The chemical problem at this site is to fit a surface where charged and small polar side chains mingle with a few nonpolar ones, beside a loop whose backbone offers hydrogen bonds. The target is an archaeal ferritin/DPS domain-containing protein, and the binder is a nanobody.

Target sequence: MGKKAREIVEISVPEIISDLNRAYADEWLSLYLFWYSSRTTINSNLKLIFEKIYLRDLKHAELLSSRIKTLGGSIIYNPSEMIRIGNCKYPESINSKNEKEMIESLLSFKRCLIEVFNRLIKKTHGKDFITYGIVQEIIKEEIEDEEILESII

Starting nanobody: AVQLQASGGGFVQPGGSLRLSCAASGWTVFDLNVGWFRQAPGKEREFVSAIDNKDGNTYYADSVKGRFTISRDNSKNTVYLQMNSLRAEDTATYYCAAKYMNVSADPDDYSYWGQGTQVTVSS

Here is the predicted structure of the unmutated complex.
Amino acid sequence: MGKKAREIVEISVPEIISDLNRAYADEWLSLYLFWYSSRTTINSNLKLIFEKIYLRDLKHAELLSSRIKTLGGSIIYNPSEMIRIGNCKYPESINSKNEKEMIESLLSFKRCLIEVFNRLIKKTHGKDFITYGIVQEIIKEEIEDEEILESII
Amino acid sequence: AVQLQASGGGFVQPGGSLRLSCAASGWTVFDLNVGWFRQAPGKEREFVSAIDNKDGNTYYADSVKGRFTISRDNSKNTVYLQMNSLRAEDTATYYCAAKYMNVSADPDDYSYWGQGTQVTVSS
């Protein structure tokens, strides 16, 4: 499947699949962090903000999974593997009673995601046009999420 | 904002030791991965060592492996580079750098940089 789609990629396809799977894991971890935070905060404005963000994380996971499959890869199955192979440190705890601490932890995770996708942009530019375009859309939204979190801290 | 401050450089004879420090402010070393890079005059900045914030795994360039040790003190928000068995080729300006995602040997992957500290190894 995707024979021609793989042939036009000018970098190692197995390496790109591995990188995409690690980013896919990071997006699921971000999704759960924002989901958990949305369910534990008593601040209705924060709840709505966090809900918007984890829905964007879900969209990003869908885009990444579709690209992995087109390249002939398999998406990771095991949730414990997501923590192990993910690029971003999963916080040991989220303190919803201290809103500033909670937002700072979430912001750190989003900044890590920006770095992850910036690396993928640099790696795919001029060599894997389709992955480059997908990642460009994702990082734009991750940057918007950073700005939102910075504005409410 | 994240700010890094490297210190501990100096003059040392071959075979000697120095310990470099990279102190972080604005964020904790728990949130950041830290790498050490060095640059000799007329050369490109090269990877020396890094420490990962997830599990504390450490990484070294082949040229320093066995002689240098990177470590982290979370209570002081500081990363150290212990440099033993120093050689003339270790003479360089040493920089600490930090990033949120996993460590890398590529200096272009690091978002935050400290001021350099000079290490000179000479007889």
């Amino acid at each position: 499947m995707g024979k021609k789609a793989r042939e036009i990629v000018e970098i190692s396809v197995p390496e790109i699949i591995s990188d995409l799977n690690r980013a896919y894991a990071d997006e699921w971890l971000s999704l759960y962090l924002f989901w958990y935070s949305s369910r534990t905060t008593i601040n209705s404005n924060l709840k709505l903000i966090f809900e918007k963000i984890y829905l964007r994380d879900l969209k990003h996971a869908e885009l990444l999974s579709s690209r992995i499959k087109t390249l002939g890869g398999s998406i990771i199955y095991n949730p414990s593997e997501m923590i192990r192979i993910g690029n971003c440190k999963y916080p040991e705890s989220i303190n919803s009673k201290n809103e500033k601490e909670m937002i700072e932890s979430l912001l750190s995770f989003k900044r890590c995601l920006i770095e992850v996708f910036n690396r993928l942009i640099k790696k795919t530019h001029g060599k894997d046009f389709i992955t480059y375009g997908i990642v460009q859309e994702i990082i734009k939204e991750e940057i918007e999420d950073e700005e939102i979190l910075e504005s409410i801290i | 904002a994240v700010q890094l401050q490297a210190s501990g450089g100096g003059f040392v004879q071959p075979g000697g030791s120095l310990r470099l420090s990279c102190a972080a402010s604005g964020w904790t070393v728990f949130d950041l991965n830290v790498g050490w890079f060095r640059q000799a005059p007329g050369k490109e900045r090269e990877f020396v060592s890094a420490i990962d914030n997830k599990d504390g795994n450490t990484y070294y360039a082949d040229s320093v492996k066995g002689r240098f040790t990177i470590s982290r003190d979370n209570s002081k928000n500081t990363v150290y580079l212990q440099m033993n068995s120093l050689r003339a080729e270790d003479t360089a300006t040493y920089y600490c750098a930090a990033k949120y995602m996993n460590v890398s040997a590529d200096p272009d992957d690091y978002s935050y940089w400290g001021q350099g500290t000079q290490v000179t190894v000479s007889s």

Every structure and binding effect described here is computed, with nothing measured. Numbering runs sequentially along each chain and follows no antibody scheme. Each candidate makes one replacement in the reference, meaning the best nanobody so far.

Q: What does Y100V in CDR3 do?

A: It is predicted to bind far worse. Y100 lies against target S108, R111, C112 and E115, and its backbone hydrogen-bonds to E115. Valine yields no reliable binding arrangement, plausibly because it cannot span this helical patch.

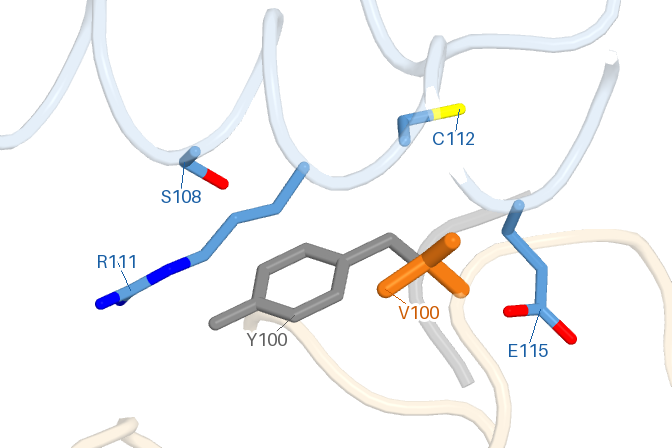
Y100V, with the old side chain gray, the new one orange, and target S108, R111, C112 and E115 blue. These views use one predicted model apiece and draw its polar contacts as dashes; only those that persist from model to model count as bonds in the text.

Q: How does N102F in CDR3 fare?

A: The calculation strongly disfavors it. N102 rests against target N87, and their backbones share a hydrogen bond. With phenylalanine the model cannot place the binder dependably, so the ring may crowd this close approach to the loop.

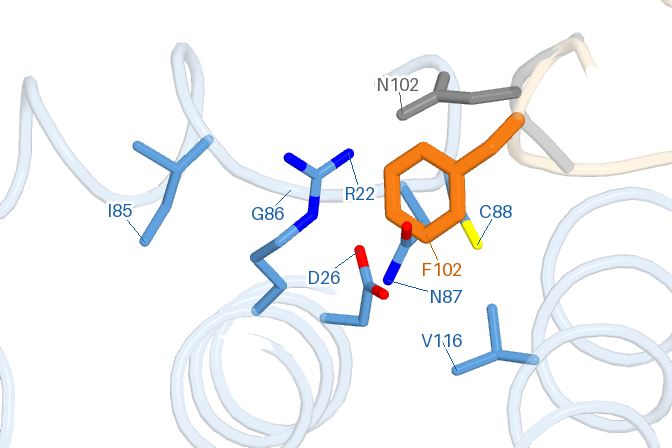
N102F overlaid on the reference pose, near target R22, G86, N87 and C88.

Q: What follows from Y100F?

A: This candidate is a much poorer predicted binder. Phenylalanine retains the ring that covers the target helix, yet no convincing complex forms. Only the hydroxyl is missing, which suggests that tyrosine's polar tip matters.

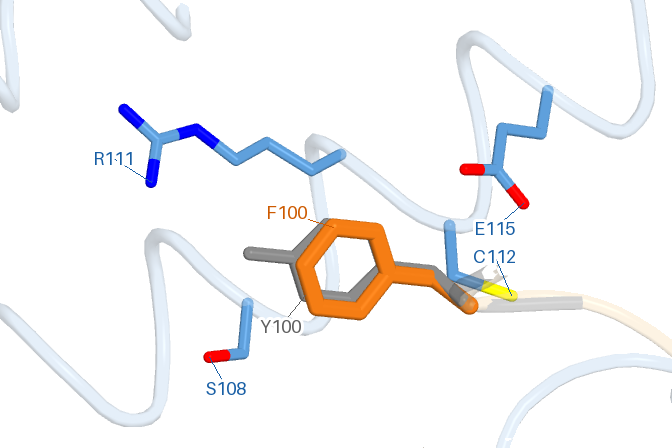
Y100F overlaid on the reference pose, near target S108, R111, C112 and E115.

Q: How does Y100R compare?

A: It is expected to reduce affinity sharply. Tyrosine's helix contacts give way to an uncertain placement. Arginine lacks the phenol ring and would bring positive charge near target R111.

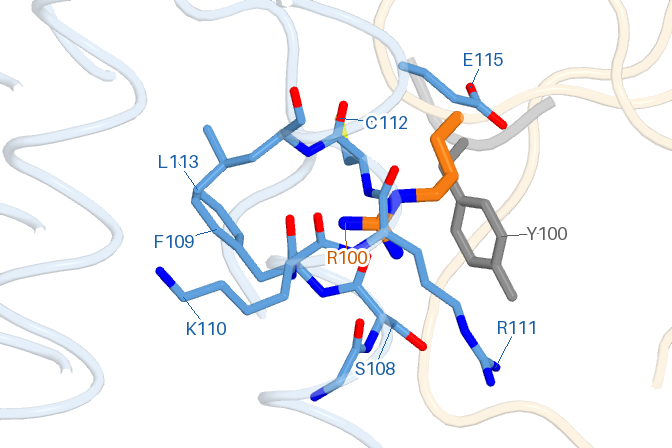
Y100R overlaid on the reference pose, beside target L107 through L113 and E115.

Q: What is the effect of Y100Q?

A: By the model, this candidate is far less likely to bind. Glutamine can form hydrogen bonds, but no dependable fit against the helix emerges. Polarity without the ring appears insufficient.

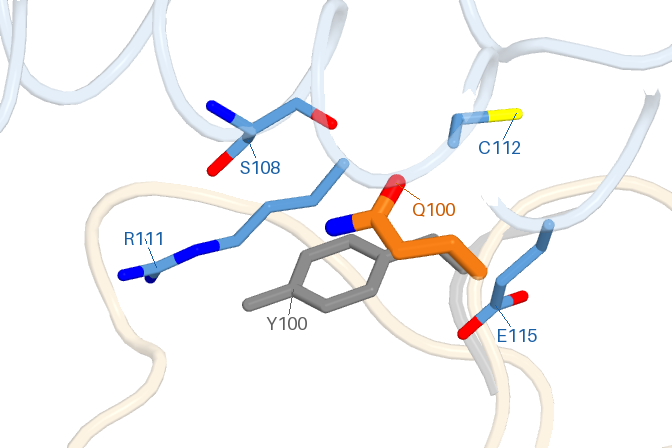
Y100Q overlaid on the reference pose, with target S108, R111, C112 and E115.

Q: Where does Y100I stand?

A: It is predicted to bind much worse, and its contacts are unresolved. Isoleucine is hydrophobic, but its branched shape probably substitutes poorly for the flat, polar-tipped side chain on the helix.

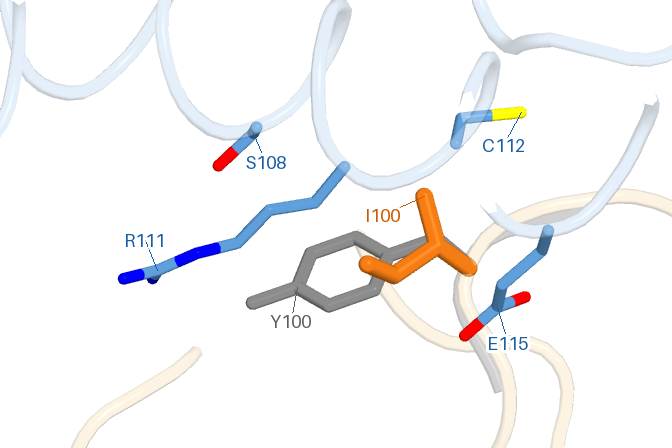
Y100I overlaid on the reference pose, beside target S108, R111, C112 and E115.

Q: What happens with K54R in CDR2?

A: It is strongly disfavored by the calculation. K54 hydrogen-bonds to the backbone of target I83, R84 and G86 and leans on K89. Arginine keeps the charge but gives no trustworthy complex, suggesting that lysine's compact tip fits these carbonyls better than a broad guanidinium.

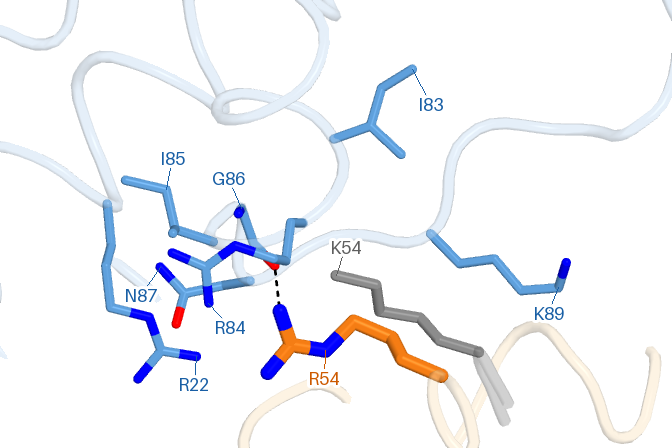
K54R beside target I83, R84, G86 and K89.

Q: How does Y100D fare?

A: It is a far poorer predicted binder, with no settled position on the target. Aspartate removes the ring that lies on the helix and may also be repelled by target E115.

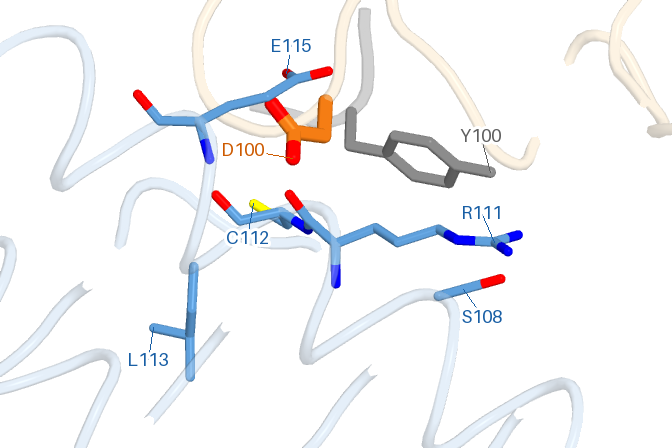
Y100D overlaid on the reference pose, near target S108, R111, C112 and E115.

Q: What does Y100K do?

A: It is expected to reduce affinity greatly. Lysine could in principle pair with target E115, but no reliable interface replaces tyrosine's contacts. Neither charge seems able to stand in for the ring and hydroxyl.

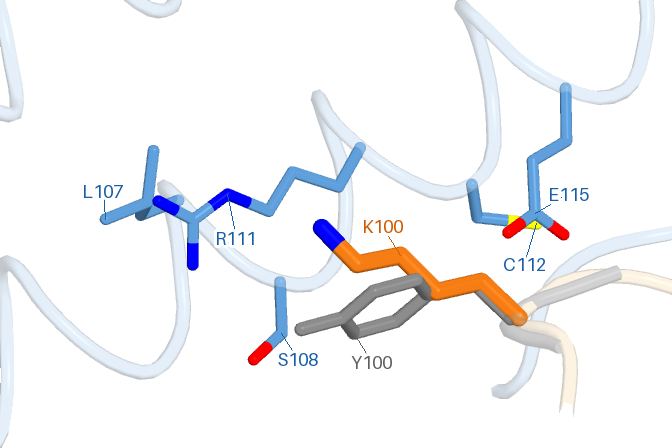
Y100K overlaid on the reference pose, near target L107, S108, R111, C112 and E115.

Q: What comes of N53Y in CDR2?

A: The model makes it much less likely to bind. N53 sits against target K89, whereas the tyrosine candidate cannot be placed with confidence. There may be too little room beside the loop for a ring.

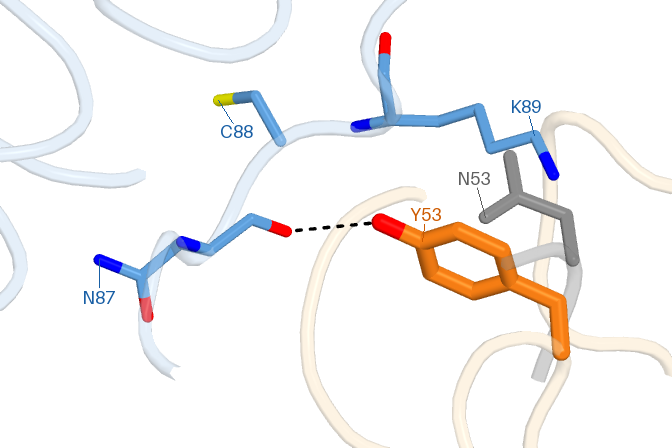
N53Y with target N87, C88 and K89.

Q: How does S111D in CDR3 compare?

A: It is predicted to bind far worse. Binder S111 hydrogen-bonds to target E115. Aspartate puts a negative charge in place of that donor, and repulsion could explain why no convincing complex appears.

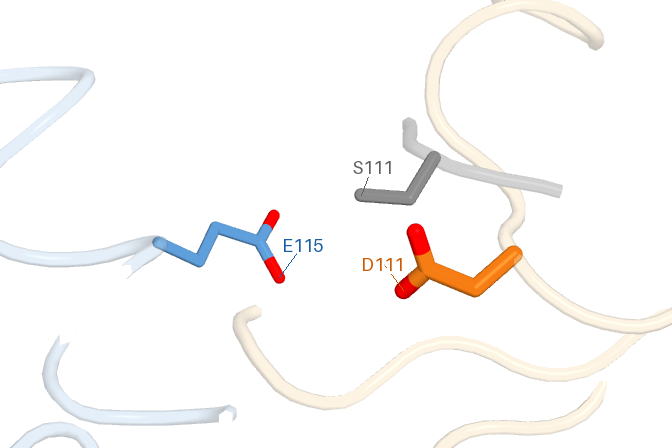
S111D beside target E115.

Q: What is the effect of M101A in CDR3?

A: It is predicted to bind better and becomes the reference. M101 touches target N87, E115, V116 and R119. Alanine gives up that packing but keeps the backbone hydrogen bond to E115. A small side chain may let CDR3 settle more easily, although the contacts alone do not explain the gain.

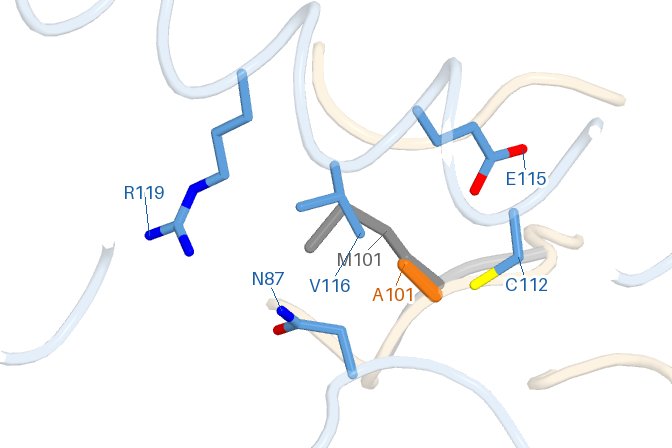
M101A with target N87, E115, V116 and R119.

Q: What happens with T28K in CDR1?

A: It is expected to enhance affinity, and it joins M101A in the reference. Neither threonine nor lysine makes a lasting contact with the target here, so the cause is unclear.

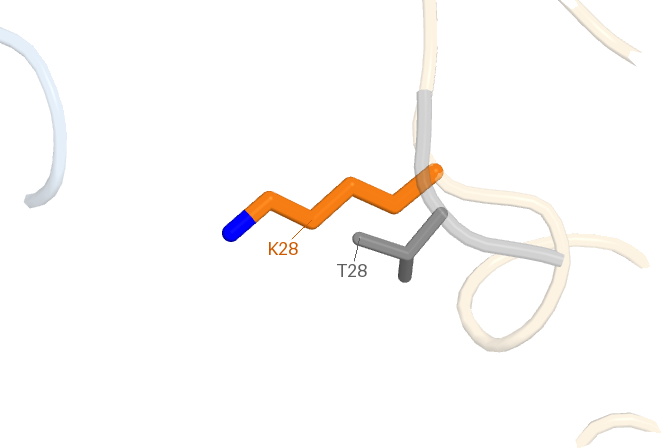
T28K, with no target residue near enough to draw.

Q: How does A101H in CDR3 fare?

A: It is a much poorer predicted binder, so alanine stays. A101 bonds to target E115 through its backbone, while histidine leaves the binder's placement uncertain. Together with the methionine result, this suggests a tight space that tolerates a flexible chain better than a rigid ring and suits a methyl group best.

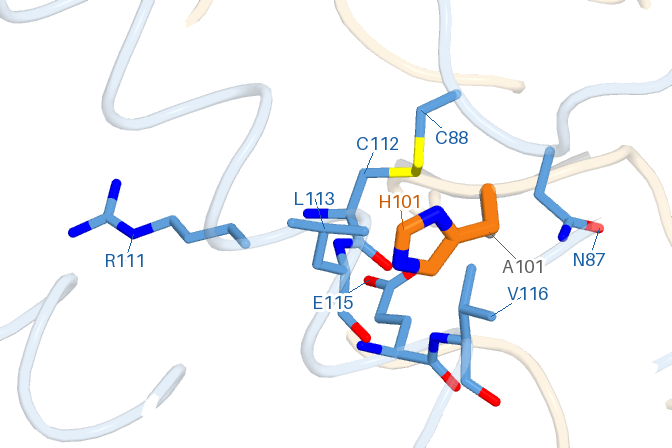
A101H overlaid on the reference pose, near target N87, C112, E115 and V116.

Q: What follows from K99Y in CDR3?

A: The calculation strongly disfavors it, and the reference keeps lysine. K99 only grazes target E115. Tyrosine lies against E115 and R119, hydrogen-bonding to the E115 backbone and to R119, while binder N102 gains hydrogen bonds to target N87 and R119. These added contacts do not account for the outcome, and they show that a busier interface can still fare worse.

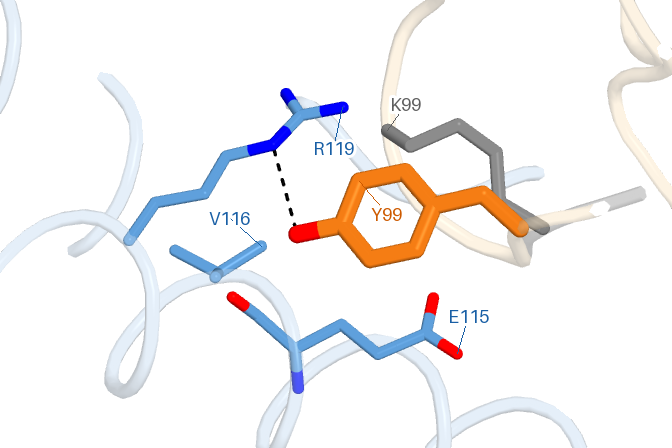
K99Y with target E115, V116 and R119.

Q: What does F30S in CDR1 do?

A: It gives a better predicted binder and is carried forward. Both residues hydrogen-bond to target K89 through their own backbone. The phenyl ring makes no steady contact with the target, so a small polar side chain may suit the position better, though the unchanged bond leaves the reason open.

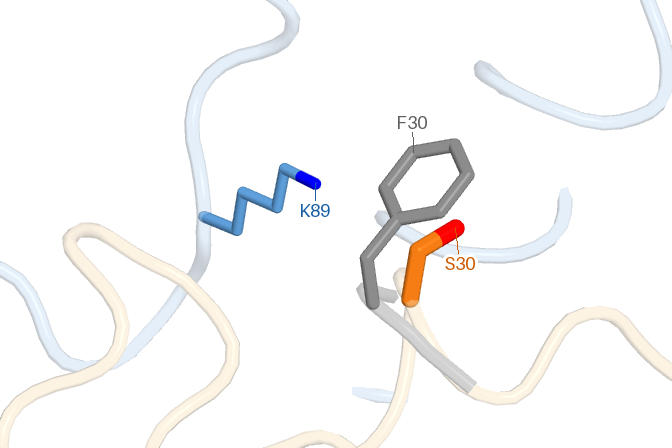
F30S beside target K89.

The best design combines T28K, F30S and M101A. It is predicted to bind far better than the start, with moderate confidence in its modelled interface.

Final nanobody: AVQLQASGGGFVQPGGSLRLSCAASGWKVSDLNVGWFRQAPGKEREFVSAIDNKDGNTYYADSVKGRFTISRDNSKNTVYLQMNSLRAEDTATYYCAAKYANVSADPDDYSYWGQGTQVTVSS

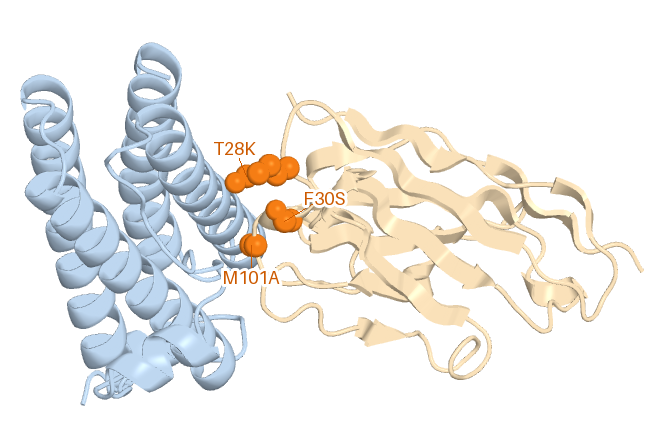
The final complex, with the target pale blue, the binder pale orange, and the side chains from T28K, F30S and M101A as orange spheres.

The predictions favor a binder that holds both the target helix and the neighboring loop. On the helix, binder Y100 covers target S108, R111, C112 and E115, and in the final model it also hydrogen-bonds to R111, consistent with a need for both ring and hydroxyl. Target E115 takes hydrogen bonds from binder S111 and the backbones of Y100 and A101. Around this core, binder W27 rests on target E104 and L107, binder W27 and D31 hydrogen-bond to target S108, and binder D109 forms a salt bridge with target R119, although no candidate tests these three binder positions.

At the loop, the predictions favor lysine at binder position 54 to reach the backbone of target G86, and compact asparagines at 53 and 102 against target K89 and N87. They prefer small side chains at 30 and 101, where the backbone does the bonding, and lysine at 28 and 99 for reasons the contacts leave unexplained. They argue against replacing Y100, using arginine at 54, facing target E115 with an acid at binder position 111, or placing rings at 53, 99, 101 or 102.